# Nanobody variants against YoeB

A phenylalanine near the N terminus of YoeB, a putative bacterial mRNA interferase, offers a binder both an aromatic ring to lean on and a strand backbone to pair with. Here a 126-residue nanobody meets that site. All structures and binding outcomes below are computed predictions, with nothing measured at the bench.

Target: MEIVFLPKANDDLDFWKKSGNSIVQKKIHSLLLAISDSPFEGIGKPEPLKYNLTGKWSRRINSEHRIIYAVSEIEQIIKIYSLRGHYN

Starting nanobody: QVQLVESGGGLVQAGGSLRLSCAASGRTFGIVAMGWYRQAPGKQRELVAAIRDDGRTNFGDFVKGRFTISRGNAKNTVYLQMNSLSVEDTAVYYCAATSPIGEFGGSGLRISTFYWGQGTQVTVSS

In silico complex, binder last:
Amino acid sequence: MEIVFLPKANDDLDFWKKSGNSIVQKKIHSLLLAISDSPFEGIGKPEPLKYNLTGKWSRRINSEHRIIYAVSEIEQIIKIYSLRGHYN
Amino acid sequence: QVQLVESGGGLVQAGGSLRLSCAASGRTFGIVAMGWYRQAPGKQRELVAAIRDDGRTNFGDFVKGRFTISRGNAKNTVYLQMNSLSVEDTAVYYCAATSPIGEFGGSGLRISTFYWGQGTQVTVSS
Repeated sequence: MEIVFLPKANDDLDFWKKSGNSIVQKKIHSLLLAISDSPFEGIGKPEPLKYNLTGKWSRRINSEHRIIYAVSEIEQIIKIYSLRGHYN
Repeated sequence: QVQLVESGGGLVQAGGSLRLSCAASGRTFGIVAMGWYRQAPGKQRELVAAIRDDGRTNFGDFVKGRFTISRGNAKNTVYLQMNSLSVEDTAVYYCAATSPIGEFGGSGLRISTFYWGQGTQVTVSS
């Protein structure tokens, strides 16, 4: 499935690129490959979200940051909502 | 950079029709899909209709054949014809466009960017 970055996720990616944090950038790359291959299982402790975020999933970048994403079967795309921050 | 501007929203009685228009500007050559999403208060933004550059269309299940989507000749404009509107269709309608940004990290992972308009209000009165 194609990966589509929503505006927040695109801004987050630019933040990581400018940060020069190669460890986080490599982790994000591995997680996106895993999401594209198997969106509901694999590395990063994939976890379904609840309540007002039902239908979205989370994967761990590190203790502080997550990838938030959803699969659209109708559109055959994976929407990436965020690459920075953690759910409270 | 792609900028999207919606028009055609407004107030309409139930059973009525509206036609929404969206014009794209900026780096529009690479746009591979355009479409419409909507968001009612307290709800998540949801797909209404999308059209790809190959002509393939997708609709949200709630549309049930009531809406038609088309692109203009230059493919920088998308139109949504909405018929048989009901109170349930009341929402802010957002134009959307998708443009590829190439392969991520040289891995062959193809990624696109999603662009939003500012939205146009559609209100259906009973």

Numbering runs sequentially along each chain, without an antibody scheme. The phenylalanine is target F5, and the nanobody's CDR3 lies along its strand while also reaching the helical residues H29, L32 and L33. Each mutant is built on and compared with the reference, the best design so far.

1. Following T113→E, the complex is predicted to be about equally stable. In CDR3, T113 only grazes target V4, F5 and N10, while glutamate rests against N10. That contact appears to add little, and the starting design remains the reference.

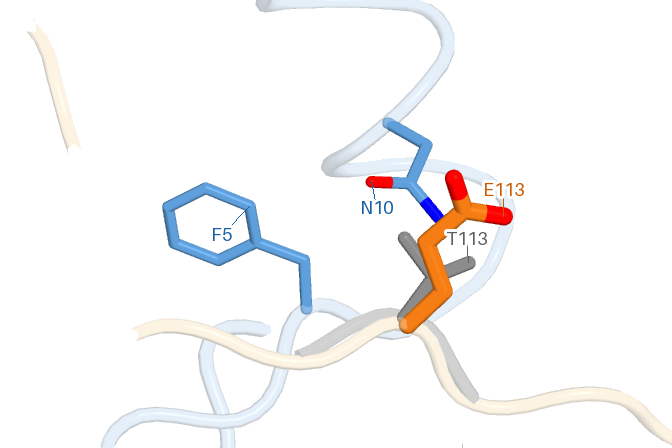
T113→E beside target F5 and N10, with the old side chain gray, the new one orange and target residues blue. Throughout, dashed lines are the polar contacts of just the one model drawn; the text goes by what most predictions agree on, which may be fewer bonds.

2. Within CDR3, the I111→R substitution decreases predicted affinity. Isoleucine sits against target I3 and F5, whereas arginine keeps only F5, although binder S112 picks up target V4. A long, charged side chain probably suits this hydrophobic patch poorly, and I111 stays.

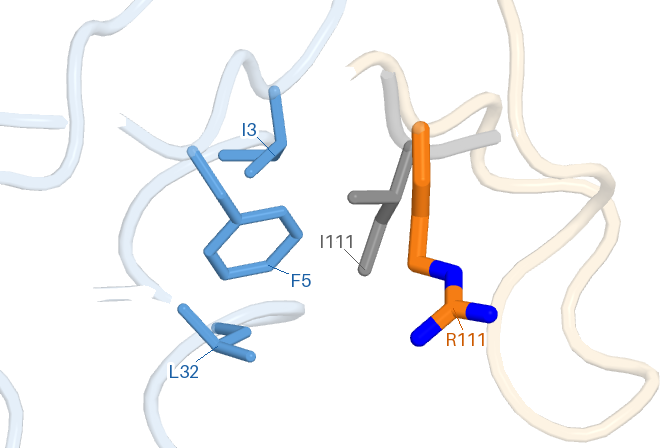
I111→R with target I3, F5 and L32.

3. Relative to the reference, F114→I makes the modelled interaction stronger. Either residue at this CDR3 position touches target V4 and L6 and shares a backbone hydrogen bond with F5. Nearby, binder T113 gains a hydrogen bond to the F5 backbone, and binder E103 forms a salt bridge with target K17. Framework Y37 and Q44 let go of target K79 and T54, respectively. The smaller side chain may let the loop settle differently, and this mutant becomes the reference.

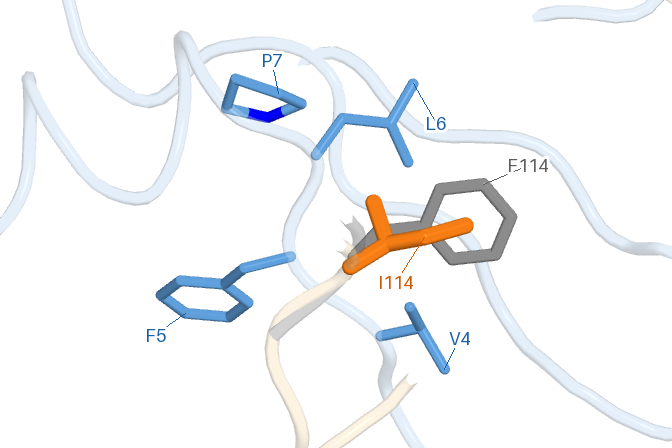
F114→I with target V4, F5, L6 and P7.

4. Once L109→P/I111→R is introduced, the nanobody is expected to be a far weaker binder. These CDR3 residues normally cover target L32 and L33, and I3 and F5, respectively, but the mutant has no reliable bound structure. Proline may distort the loop on top of the penalty already seen for arginine. Neither is kept.

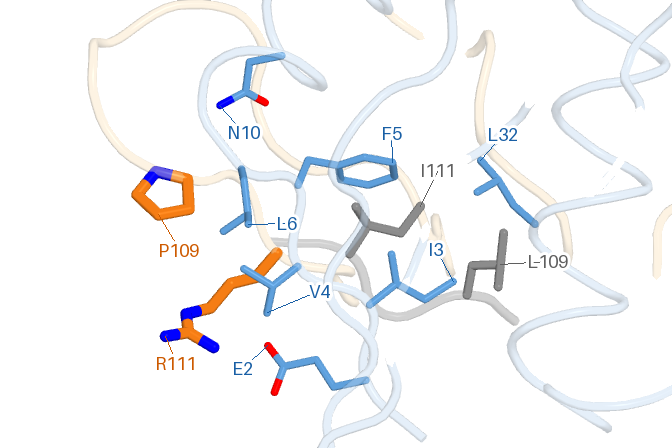
L109→P/I111→R with target residues including I3, F5 and L32.

5. Following N58→E/I114→Y, the computed complex is far less stable. In the reference, N58 of CDR2 brushes target I74, and binder I114 lies against target V4 and L6. The mutant cannot be placed with confidence, so contacts offer no explanation and neither substitution can be blamed alone. Both are dropped.

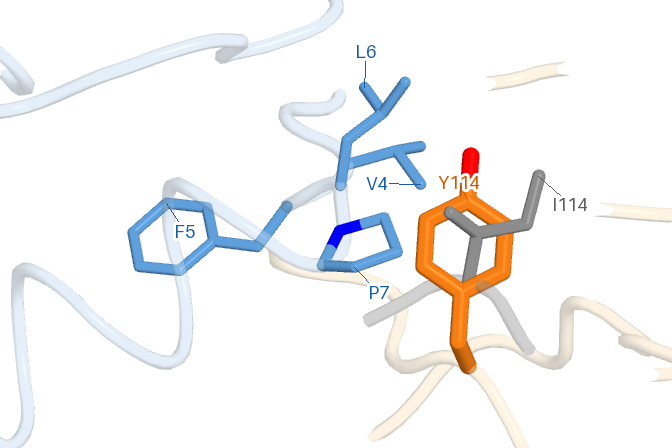
I114→Y with target V4, F5, L6 and P7.

6. Within the binder, N58→F/F104→L increases predicted affinity. F58 rests on target I74, which asparagine hardly reaches. In CDR3, L104 keeps target H29 and L32 and trades L13 for L33. The framework regains its hydrogen bonds to target K79 and T54, while the K17 salt bridge disappears and binder L109 and I111 lose target L32 and F5, respectively. Both substitutions plausibly match hydrophobic surfaces, but this mutant cannot divide the credit. The pair joins I114 in the reference.

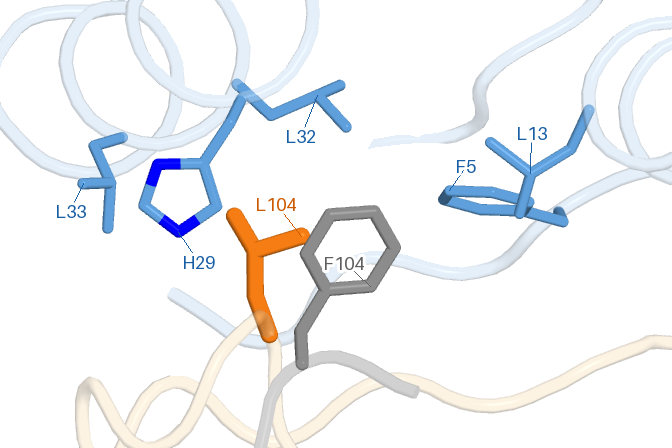
F104→L with target F5, L13, H29, L32 and L33.

7. Relative to the reference, I114→Q makes the predicted interaction stronger. Glutamine gives up target V4 but retains L6 and the backbone bond to F5. Binder I111 recovers target F5, and framework W116 gains L6. The benefit may therefore come from how the neighbors fit around a flexible, neutral side chain. Q114 is carried forward.

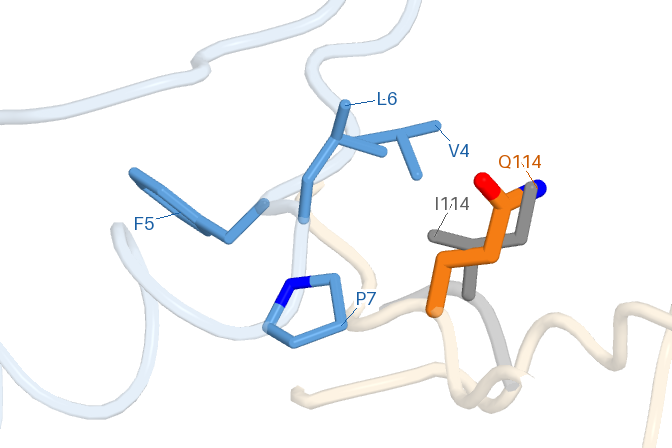
I114→Q with target V4, F5, L6 and P7.

8. With Q114→R introduced, the nanobody is predicted to bind far more weakly. Glutamine pairs with the backbone of target F5 and touches L6, while the arginine mutant finds no dependable binding geometry. Extra length, or a positive charge in the vicinity of target K79, could be responsible. The reference keeps Q114.

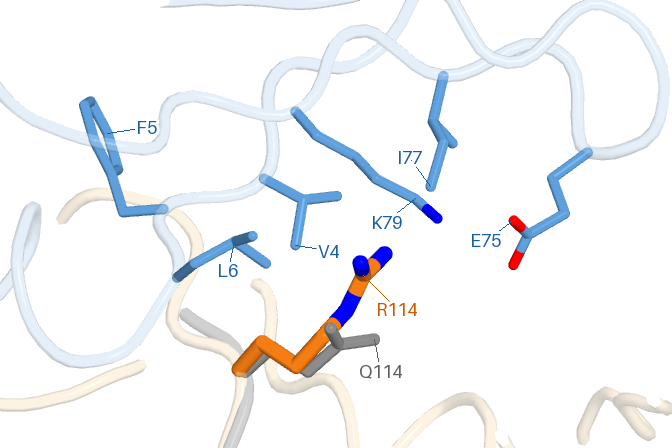
Q114→R laid onto the earlier design's pose, with target V4, F5, L6, E75, I77 and K79.

9. Following S107→W/S112→F, both in CDR3, the modelled complex is far less stable. S107 only skims target L33, and tryptophan instead meets H29. F112 preserves backbone pairing with target I3 and F5, but replaces serine's hydrogen bond to E2 with packing against E2 and V4. Binder L104 loses target H29 and L32, and framework Q44 loses K56. New contacts from binder L109 to target L32 and from binder R110 to target E2 apparently cannot compensate. The two effects are not separable here, and both substitutions are discarded.

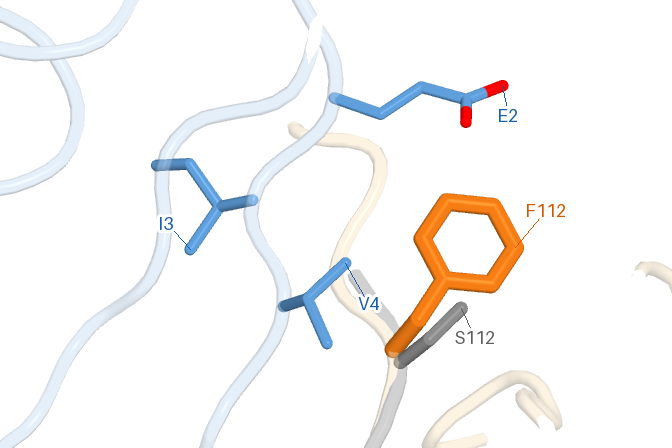
S112→F with target E2, I3 and V4.

10. Within CDR3, I111→G sharply decreases computed affinity. Glycine removes the side chain that covers target I3 and F5, and no trustworthy complex emerges. Lost hydrophobic contact and a floppier backbone are both likely costs, so I111 remains.

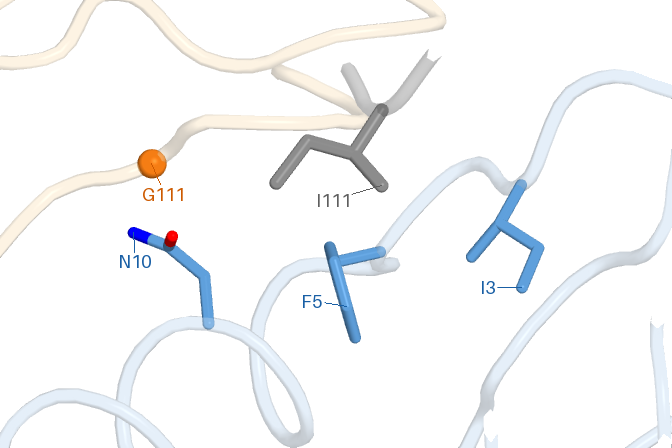
I111→G laid onto the earlier design's pose, with target I3, F5 and N10.

11. Relative to the reference, S112→N makes the predicted interaction far weaker. Asparagine maintains backbone pairing with target I3 and F5 and touches V4, but the hydrogen bond to E2 is gone. Framework Y37 also loses its packing against target K79, and Q44 its bonds to T54 and K56. Polarity alone seems insufficient here, and serine, with its short reach to E2, is retained.

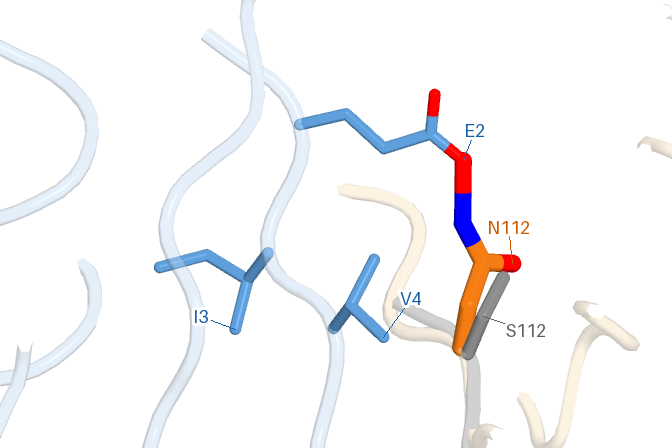
S112→N with target E2, I3 and V4.

12. Once L104→F is introduced, the nanobody becomes a weaker binder in the prediction. The restored phenylalanine contacts target L13 in place of L33, keeping H29 and L32. Binder L109 exchanges target S36 for L32, and W116 loses target L6. This reversal isolates one half of mutant 6 and supports keeping leucine, though it leaves the separate value of F58 unknown.

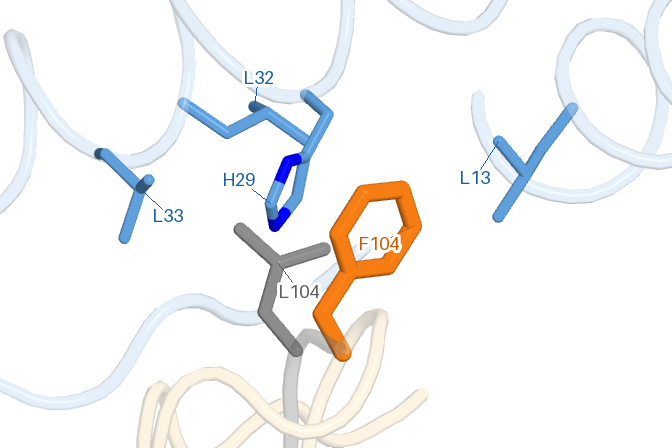
L104→F with target L13, H29, L32 and L33.

13. Following I111→V, the complex is expected to be about as stable as before. Valine is one carbon smaller but still reaches target I3 and F5. Alongside the arginine and glycine results, this suggests that a branched hydrophobic side chain suits the position, with some latitude in size. The reference is unchanged.

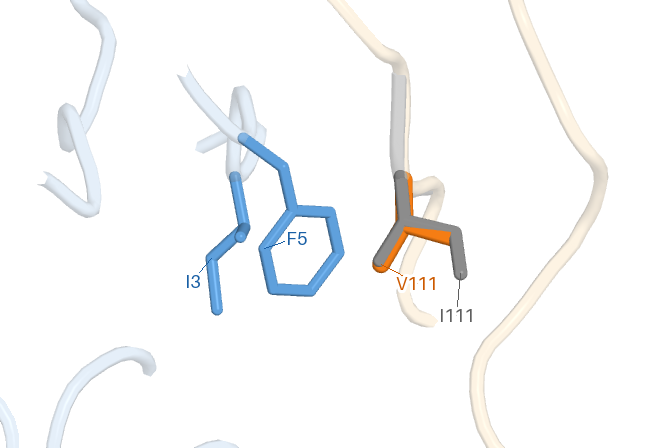
I111→V with target I3 and F5.

14. Within CDR3, P100→I decreases modelled affinity. Neither residue makes lasting contact with YoeB, although framework Q44 loses its hydrogen bond to target K56. Local contacts do not explain the result. Proline may help hold the loop in shape, and it stays.

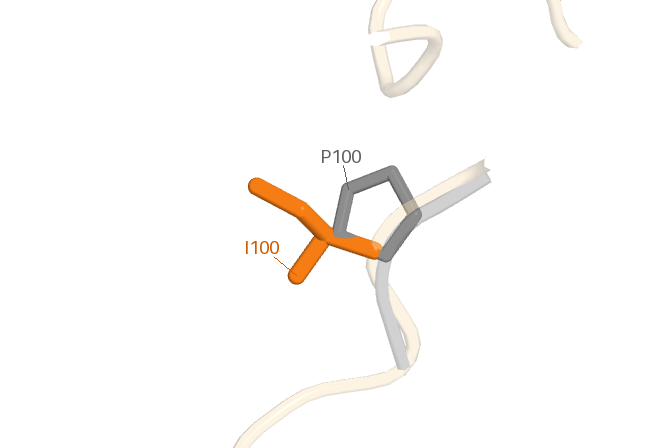
P100→I, with no target residue close enough to be drawn.

15. Relative to the reference, G105→Y/S112→L makes the computed interaction far weaker. In CDR3, G105 scarcely meets target H29, whereas tyrosine bonds to the L13 backbone and lies against K17 and Q25. L112 touches target E2 and V4 but loses the E2 hydrogen bond and backbone pairing with I3. Binder S107 and R110 gain contacts with target H29 and E2, while framework contacts with T54, K56 and K79 erode. Given mutant 11, losing serine is the likelier cause, although tyrosine is never tested alone. Neither is kept.

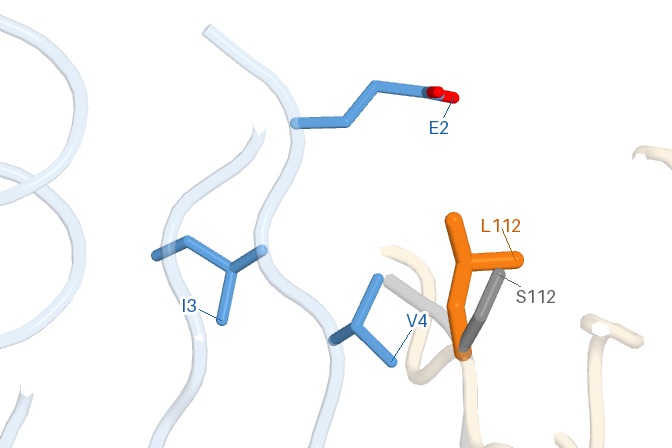
S112→L with target E2, I3 and V4.

16. Once S107→T is introduced, the nanobody is predicted to be neither a noticeably tighter nor a weaker binder. Threonine's extra methyl group plausibly accounts for its fuller contact with target L33, which serine only grazes. The contact brings no clear benefit, so S107 stays.

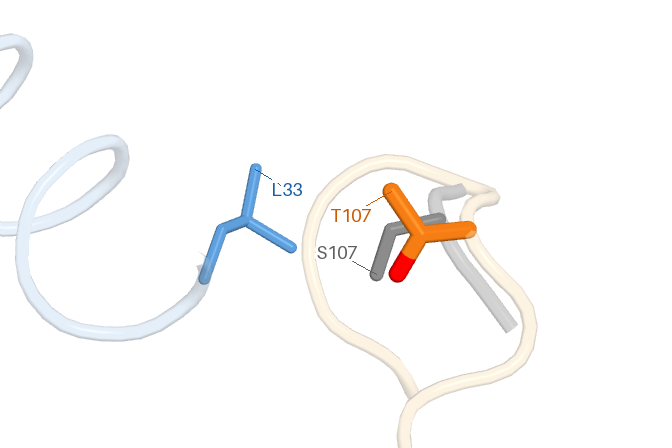
S107→T with target L33.

The best design overall is mutant 7, which carries N58→F/F104→L/F114→Q relative to the start. It is predicted to bind far better than the starting nanobody, and its interface is modelled with confidence.

Final nanobody: QVQLVESGGGLVQAGGSLRLSCAASGRTFGIVAMGWYRQAPGKQRELVAAIRDDGRTFFGDFVKGRFTISRGNAKNTVYLQMNSLSVEDTAVYYCAATSPIGELGGSGLRISTQYWGQGTQVTVSS

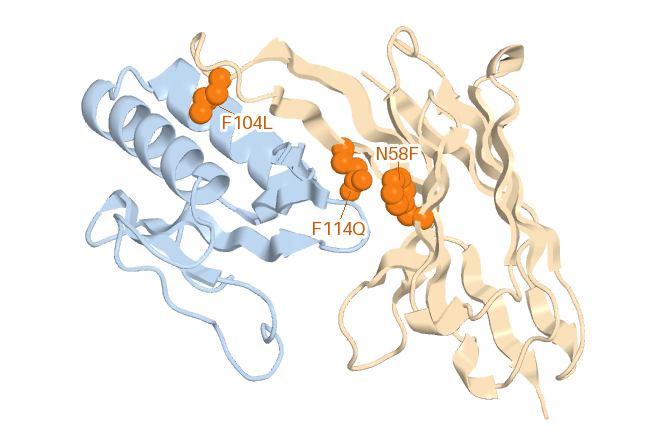
The whole final complex, with the target pale blue, the binder pale orange and side chains that differ from the start as orange spheres.

Against YoeB, the predictions favor a CDR3 that pairs its backbone with target I3 and F5, here through binder positions 110 and 112 to 114. Along that stretch, they favor isoleucine or valine at 111 to cover both target side chains, and serine at 112 to hydrogen bond with target E2. At 114, glutamine ranks above isoleucine, which ranks above phenylalanine.

Around this core, the favored design sets binder L104 against target H29, L32 and L33, with binder L109 alongside and proline retained at 100. Binder F58 and L47 cover target I74, and W116 covers L6 and P7. Framework Y37 hydrogen bonds to target E75 and K79, and Q44 to N52, T54 and K56, though no mutant tests the framework directly.

The predictions argue against arginine or glycine at 111, arginine at 114 and larger replacements for serine at 112. Proline at 109, glutamate at 58, tryptophan at 107 and tyrosine at 105 or 114 appear only in losing pairs, so their individual costs are uncertain. Added contacts from T107 or E113 leave predicted binding about the same, which suggests putting the fit along the target's F5 strand first.